Student: The site on this Escherichia prophage protein mixes charged side chains, exposed hydrophobic ones and loop backbone that needs hydrogen-bond partners. How can an antibody Fv satisfy all of these?

The target is: MTELTKEQLIEEAKLKIAIAKCHPNSEMARVEGELFKIALASLVAEPAGKLHEYKPVGYQRLVDELTMLVKQLAWQLRKAKPGCKLPDKAMDYLERNGLISVEDVLR

The starting Fv is: VH: EVQLQQSGAELVRPGALVKLSCKASGFDITDSDIHWVKQRPEQGLEWIGWINPRVGRVIYDPRFRGKASITADTSSNTAYLQLSSLTSEDAAVYYCATFFRRGSELYDYWGQGTTLTVSA VL: DIQMTQSPSSLFASLGGKVTITCKASQDIPNFLAWFQHKPGKGPRLLIHYAETLAPGIPSRFSGSGSGRDYSFSISNLEPEDIATYYCLQALGLRTFGGGTKLEIK

This is the structural model for those sequences.
Amino acid sequence: MTELTKEQLIEEAKLKIAIAKCHPNSEMARVEGELFKIALASLVAEPAGKLHEYKPVGYQRLVDELTMLVKQLAWQLRKAKPGCKLPDKAMDYLERNGLISVEDVLR
Amino acid sequence: EVQLQQSGAELVRPGALVKLSCKASGFDITDSDIHWVKQRPEQGLEWIGWINPRVGRVIYDPRFRGKASITADTSSNTAYLQLSSLTSEDAAVYYCATFFRRGSELYDYWGQGTTLTVSA
Amino acid sequence: DIQMTQSPSSLFASLGGKVTITCKASQDIPNFLAWFQHKPGKGPRLLIHYAETLAPGIPSRFSGSGSGRDYSFSISNLEPEDIATYYCLQALGLRTFGGGTKLEIK
């Protein structure tokens, strides 16, 4: 038994859906067709490559808001305690993770 | 010398897709970020988003999510802006930009702009 | 979403004069603000970042000030090459330009 690639699974799902349309009087073909429609939608919906790639509403917004909060706190702390290294560490974490641009780095 | 060379003007039909390029020279794009900005006549500037090619993270303004796709090809040192389902609202000049920090100094570098025209 | 209200939308000024442009943010953006110059046929140019810091090569006749939500940008000793549109940009959150100020010199 050989393992199927994602592309092979997509093509198999398309084939099964087409076959189901050719057998409108078969209850088994109808059920199978509906199952493969769900599978196809799942397979083509994961361009990001993660298993749970339905996007919960607000994940990107949450990351953006937390990034904004960390930037604001880092700036305020540097203003209050100019010798403190914590602002630099916070901004470096954001930069390493691609959450801020080079233009955002405190200097 | 840091330079960003953008692809030439585009004339496209409504509903089409276009991919604009921004080729970097004088630096490796994995050492910086590439930003995209839209400029419509009389309507000012809009920040579309940016890509960190080293990490592969892309940040979009919500108004461009679903319209724009920003990618990079590190082997060709080139960033791309793809625009889909084009309408007259997408007709604009598109700029790419990068930034470098040296100490407290912030340097900006911009491409020459790519004019996109959308017509029947 | 952070909105930037830039005033005025246009300005007329004399050579050698001074102009001031303001931007107001919808929330505090403690100095995460930049000013850009844009001329027709060219890409934008960074003038000021972190509200007050001049970019390399920018003359000292350009200046910025402000804090919290309220920011100002001034050009003194106006020269003909200053004819342009000027934009503020907030960079605390996802970037937002102000509406722009078109400067004309008589």
């Amino acid at each position: 038994m050989t393992e199927l690639t994602k592309e092979q699974l997509i093509e198999e799902a398309k084939l099964k859906i087409a076959i189901a349309k050719c057998h409108p009087n078969s209850e088994m073909a109808r059920v199978e067709g509906e199952l493969f429609k769900i599978a196809l939608a799942s397979l083509v919906a994961e361009p990001a490559g993660k298993l749970h790639e339905y996007k919960p509403v607000g994940y990107q917004r949450l990351v953006d808001e937390l990034t904004m909060l960390v930037k604001q706190l880092a700036w305020q702390l540097r203003k209050a305690k100019p010798g403190c290294k914590l602002p630099d560490k916070a901004m470096d974490y954001l930069e390493r993770n691609g959450l801020i641009s080079v233009e955002d780095v405190l200097r | 010398e840091v330079q960003l060379q953008q692809s030439g003007a585009e004339l496209v039909r409504p509903g089409a897709l276009v991919k604009l390029s921004c080729k970097a020279s004088g630096f490796d794009i994995t050492d910086s970020d590439i930003h995209w900005v839209k400029q419509r006549p009389e309507q000012g500037l809009e920040w579309i988003g940016w890509i960190n090619p080293r990490v592969g993270r892309v940040i979009y303004d919500p108004r461009f999510r679903g319209k724009a796709s920003i990618t990079a090809d590190t082997s060709s040192n080139t960033a791309y802006l793809q625009l889909s389902s084009l309408t007259s609202e997408d007709a604009a000049v598109y700029y790419c930009a990068t930034f470098f920090r040296r100490g407290s100094e912030l340097y900006d570098y911009w491409g020459q702009g790519t004019t996109l025209t959308v017509s029947a | 979403d952070i909105q930037m209200t830039q005033s005025p939308s246009s300005l007329f000024a004399s050579l050698g004069g001074k102009v001031t442009i303001t931007c107001k943010a919808s929330q505090d953006i403690p100095n995460f603000l930049a000013w850009f110059q844009h001329k027709p046929g060219k890409g934008p140019r960074l003038l000021i970042h972190y509200a007050e810091t001049l970019a390399p090569g920018i003359p000292s006749r350009f200046s910025g000030s402000g804090s919290g939500r309220d920011y100002s940008f001034s050009i003194s000793n106006l020269e003909p090459e200053d004819i342009a549109t000027y934009y503020c940009l907030q960079a605390l959150g996802l970037r937002t330009f102000g509406g722009g100020t078109k400067l004309e010199i008589k």

Tutor: We can compare substitutions against the current lead, the best design so far. Every structure and binding effect here is computed, not measured. Numbering runs sequentially along each chain, and binder residues are marked VH or VL.

Student: What happens with F to Y at VH position 99 and G to Y at VL position 93?

Tutor: This design outperforms the start in silico and becomes the current lead. VH Y99 still lies against target E103, but adds a hydrogen bond to it and touches V102. Where glycine only grazed target M68, VL Y93 rests on D64, E65 and M68. Tyrosine offers both a broad ring and a polar tip, though neither substitution can take sole credit.

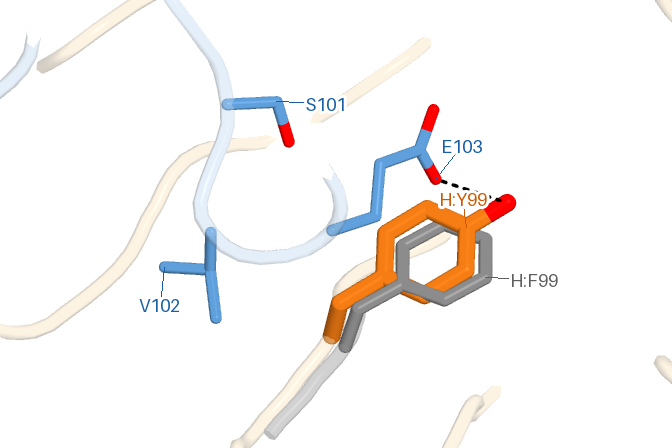
F to Y at VH position 99 beside target S101, V102 and E103, with the old side chain gray, the new one orange and target residues blue. Throughout, dashed lines are the polar contacts of just the one model drawn; the discussion ignores those that don't recur across predictions.

Student: And Y to R at VL position 93?

Tutor: The calculation has no real preference, so tyrosine stays. Arginine keeps target M68, gives up D64 and E65, and sits near the like-charged R61. Acidic neighbors do not guarantee a salt bridge.

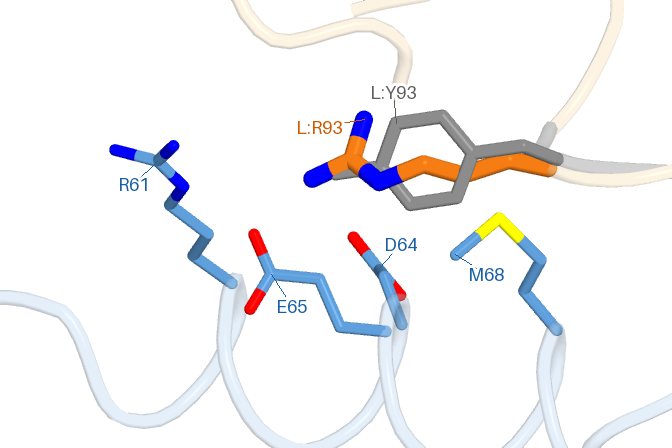
Y to R at VL position 93, with target R61, D64, E65 and M68.

Student: How about S to Q at VH position 32 with R to F at VH position 101?

Tutor: The pair underperforms in silico. VH position 32 only brushes target V102 either way. VH R101 hydrogen-bonds to the backbone of target V102, E103 and V105, which phenylalanine, lying against V102 and R107, cannot do. Those bonds may outweigh removing a positive charge near R107, but the substitutions are not separated.

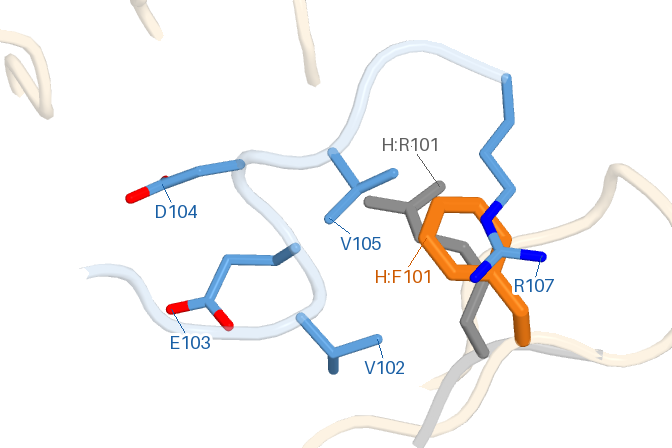
R to F at VH position 101, with target V102 through V105 and R107.

Student: What does S to P at VH position 104 do?

Tutor: It comes out level with the current lead and is not kept. Both side chains merely skim target R107, so this position seems peripheral, although VL Y50 loses some contact with target V105 and L106.

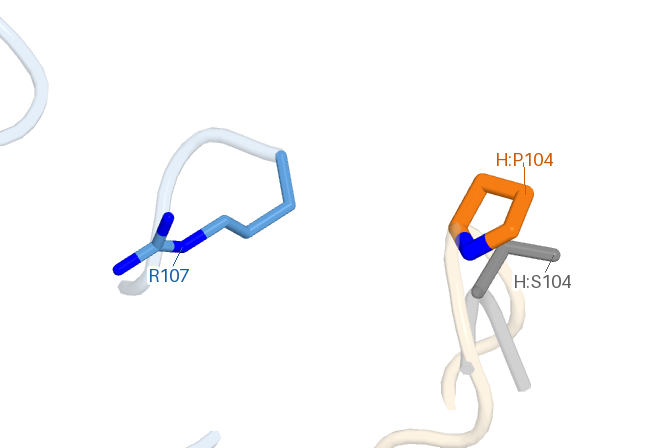
S to P at VH position 104, with target R107.

Student: Suppose we combine N to R at VH position 52 with F to L at VL position 32?

Tutor: That is disfavored by the calculation. VH R52 keeps asparagine's contact with target G98 and adds a salt bridge to E95 and backbone hydrogen bonds. However, the smaller VL L32 holds only target K71, losing W75 and L106, and VH D33 and H35 lose bonds to the target loop. Either substitution could be responsible.

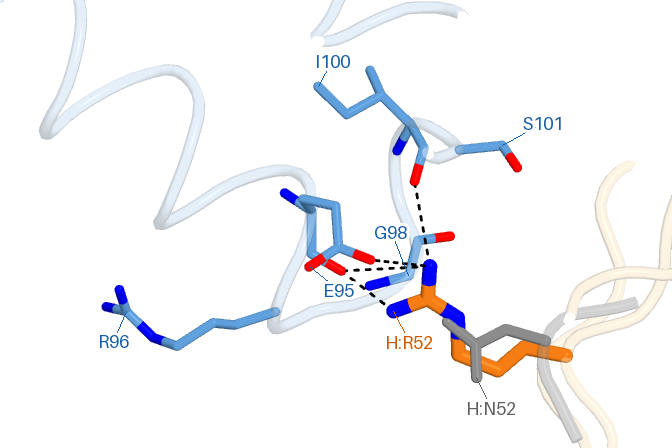
N to R at VH position 52, with target E95, R96, G98, I100 and S101.

Student: What about N to Y at VH position 52 and G to K at VH position 103?

Tutor: In silico, it underperforms the current lead. VH Y52 spreads from target G98 onto R96 and N97, while VH position 103 makes no lasting contact before or after. VH D33 and R101 lose backbone bonds to target V102 and E103, so the larger ring may shift the loop's fit.

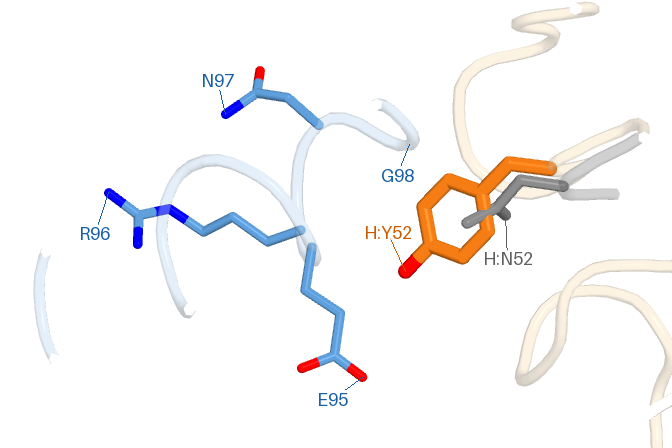
N to Y at VH position 52, with target E95, R96, N97 and G98.

Student: And G to Q at VH position 103 with D to N at VL position 28?

Tutor: The prediction is essentially unchanged, and so is the current lead. VH Q103 stays clear of the target, and VL position 28 scarcely reaches target Q72, charged or not.

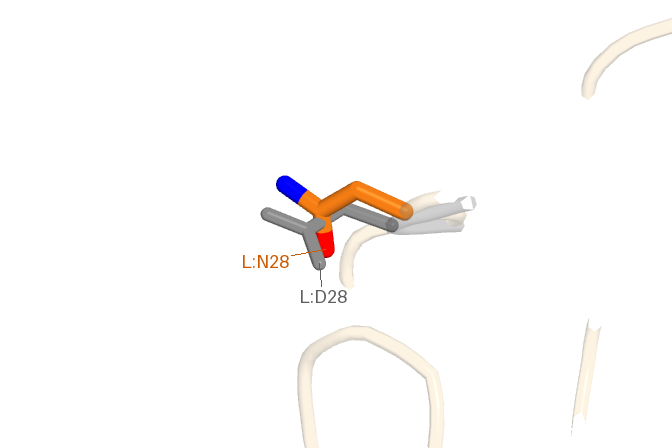
D to N at VL position 28, with no target residue close enough to draw.

Student: How do D to Y at VL position 28 and N to D at VL position 31 fare?

Tutor: They tie with the current lead and are dropped. VL Y28 only grazes target Q72 and Q76. VL D31 retains asparagine's contact with target W75, adding a hydrogen bond to it and a salt bridge to K79. The cost of stripping water from these groups, or lost contacts with target V105 and L106, may cancel the gain.

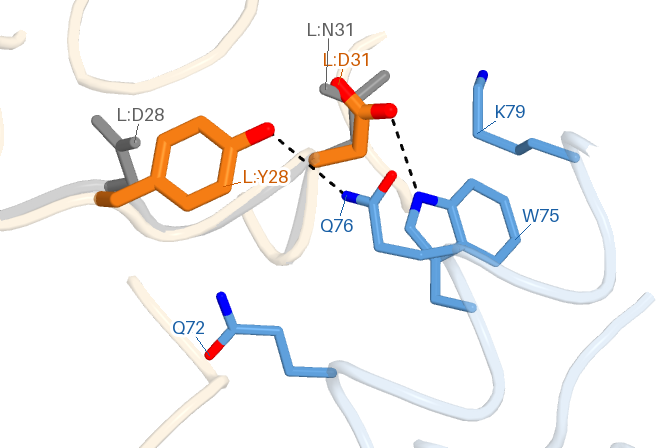
N to D at VL position 31 and D to Y at VL position 28, with target Q72, W75, Q76 and K79 and the old binder laid onto the new pose.

Student: What about G to K at VH position 103 alone?

Tutor: It is neither favored nor disfavored, so glycine remains. The lysine finds no stable target partner. This suggests that VH Y52 caused the setback when the two were paired.

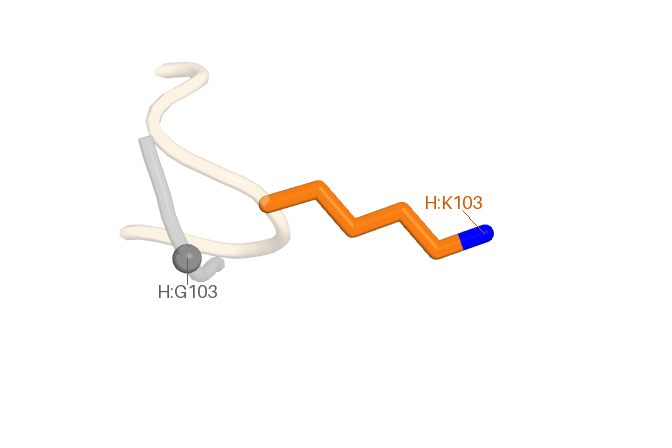
G to K at VH position 103, with no target residue close enough to draw.

Student: And S to L at VH position 32 with G to L at VH position 103?

Tutor: The calculation disfavors this design. Neither leucine settles on the target, and serine's faint touch on V102 disappears. VH Y99 and R101 also lose contacts with the target's V102 to V105 stretch. Both designs enlarging VH S32 fare worse, which casts suspicion on it, but each carries another substitution.

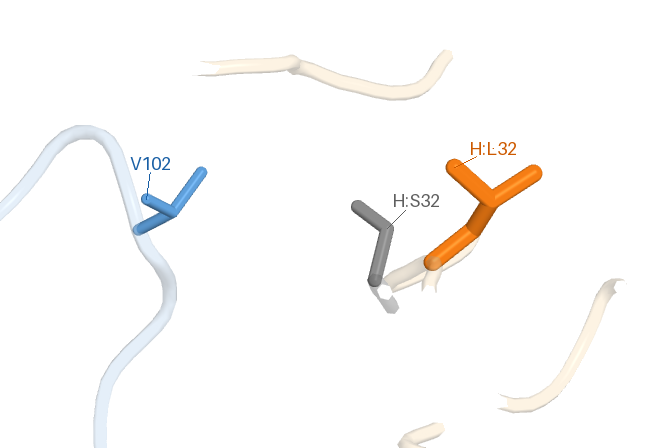
S to L at VH position 32, with target V102.

Student: What follows from V to P at VH position 55?

Tutor: It underperforms by a wide margin in silico. Valine lightly touches target R96, N97 and G98, and proline only G98, too small a difference to explain the drop. Proline restricts the backbone and lacks an amide hydrogen, so it may distort CDR-H2.

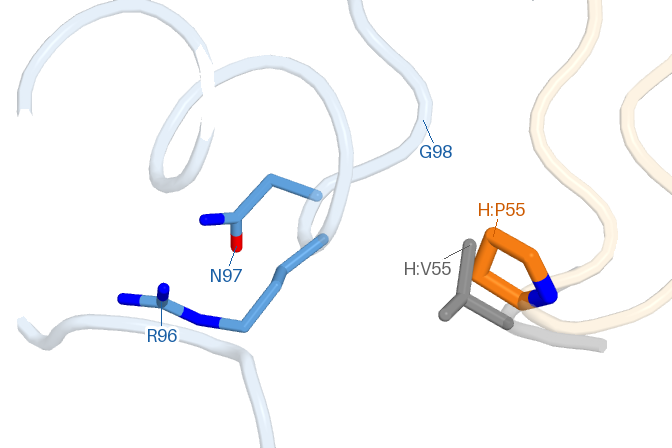
V to P at VH position 55, with target R96, N97 and G98.

Student: How about Y back to F at VH position 99, with Y to H at VL position 93?

Tutor: The result is about even, and both tyrosines stay. VH F99 keeps touching target E103 but loses the hydrogen bond and the V102 contact. VL H93 covers target D64, E65 and M68 just as tyrosine does. The hydroxyl at VH position 99 therefore looks dispensable.

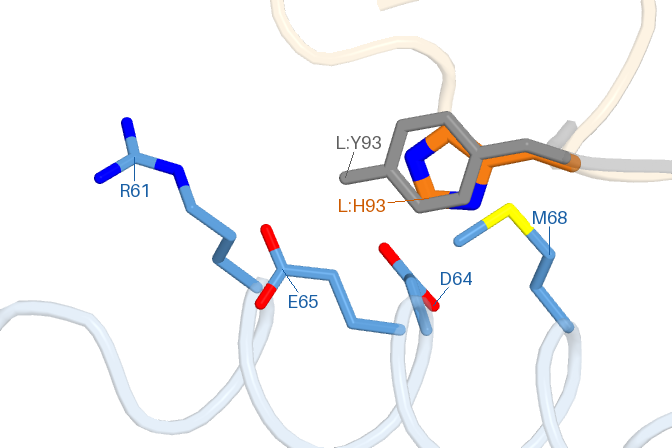
Y to H at VL position 93, with target R61, D64, E65 and M68.

Student: And Y to N at VH position 99 with N to T at VL position 31?

Tutor: This design matches the current lead in silico without replacing it. VH N99 retreats to the fringe of target S101, V102 and E103, and VL T31 loosens contact with target W75. New contacts from VH W50 and VL Y50 might compensate, but the contacts do not clearly explain the tie.

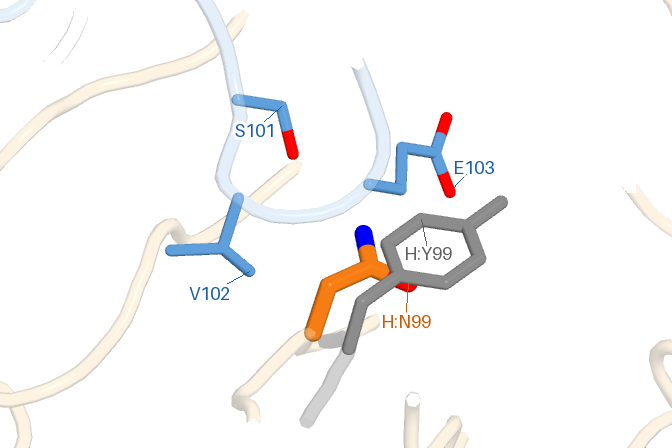
Y to N at VH position 99, with target S101, V102 and E103.

Student: What about D to N at VH position 33 and Y to F at VL position 50?

Tutor: The pair is favored by the calculation and becomes the current lead. VH N33 stays against target S101, trading hydrogen bonds with S101 and the V102 backbone for one with the I100 backbone. Unlike aspartate, asparagine can donate to a carbonyl. VL F50 gives up tyrosine's backbone bonds to target D104, V105 and L106, and lies against those residues and W75. Less buried polarity may help, but the individual contributions are unknown.

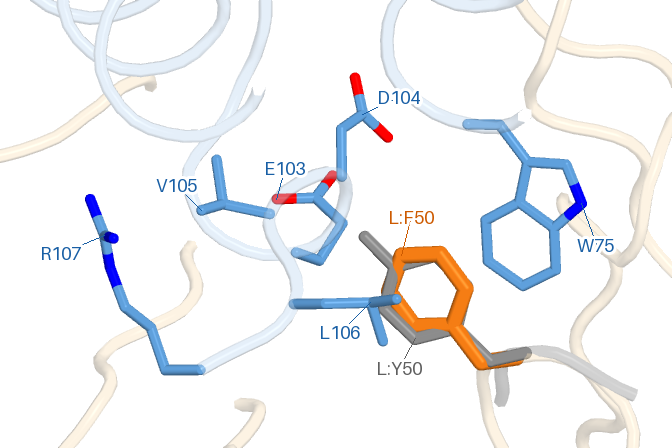
Y to F at VL position 50, with target W75 and E103 through R107.

Student: And N to I at VL position 31?

Tutor: It outperforms the current lead in silico and is carried forward. Both side chains touch target W75, but isoleucine plausibly suits the nonpolar indole face better, whereas the polar aspartate and threonine brought no gain in their pairings. VL F32 also regains target L106, while VL F50 leaves W75.

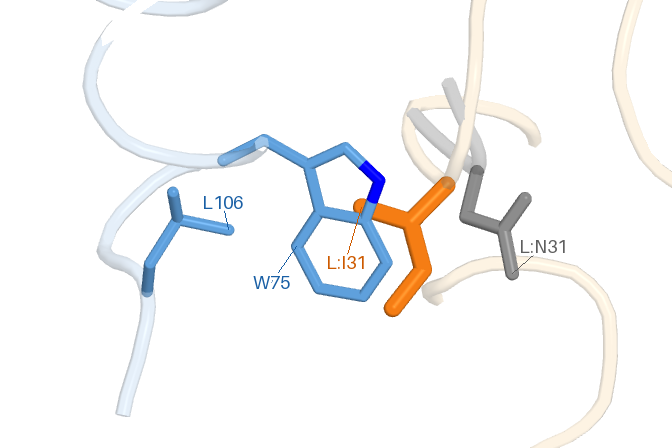
N to I at VL position 31, with target W75 and L106.

Student: Which design is best overall?

Tutor: That last one, carrying VH N33 and Y99 with VL I31, F50 and Y93. It far outperforms the start in silico, and its interface is predicted with confidence.

Its sequence is: VH: EVQLQQSGAELVRPGALVKLSCKASGFDITDSNIHWVKQRPEQGLEWIGWINPRVGRVIYDPRFRGKASITADTSSNTAYLQLSSLTSEDAAVYYCATYFRRGSELYDYWGQGTTLTVSA VL: DIQMTQSPSSLFASLGGKVTITCKASQDIPIFLAWFQHKPGKGPRLLIHFAETLAPGIPSRFSGSGSGRDYSFSISNLEPEDIATYYCLQALYLRTFGGGTKLEIK

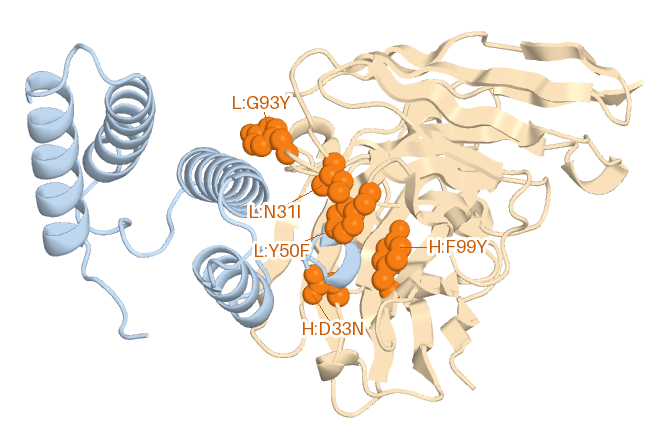
The final complex, with the target pale blue, the binder pale orange and side chains that differ from the start as orange spheres.

Student: So what does this target want from a binder?

Tutor: The predictions favor nonpolar cover for target W75, V105 and L106, supplied by VL I31, F32 and F50. VL position 93 seems to need a sizable side chain against target M68, with tyrosine, histidine and arginine faring similarly.

The target's R96 to V102 stretch takes hydrogen bonds from VH N33, H35, W50, R54, R57 and R101. VL R95 pairs with target E103 and D104, and the backbone of VL A91 and L92 binds K71, though these VL positions are never varied. VH positions 99 and 104 appear tolerant.

The predictions argue most strongly against proline at VH position 55. Less certainly, because the substitutions come in pairs, they disfavor bulk at VH positions 32 and 52 and replacing VH R101 or VL F32. An added salt bridge is not enough to make a design favored here.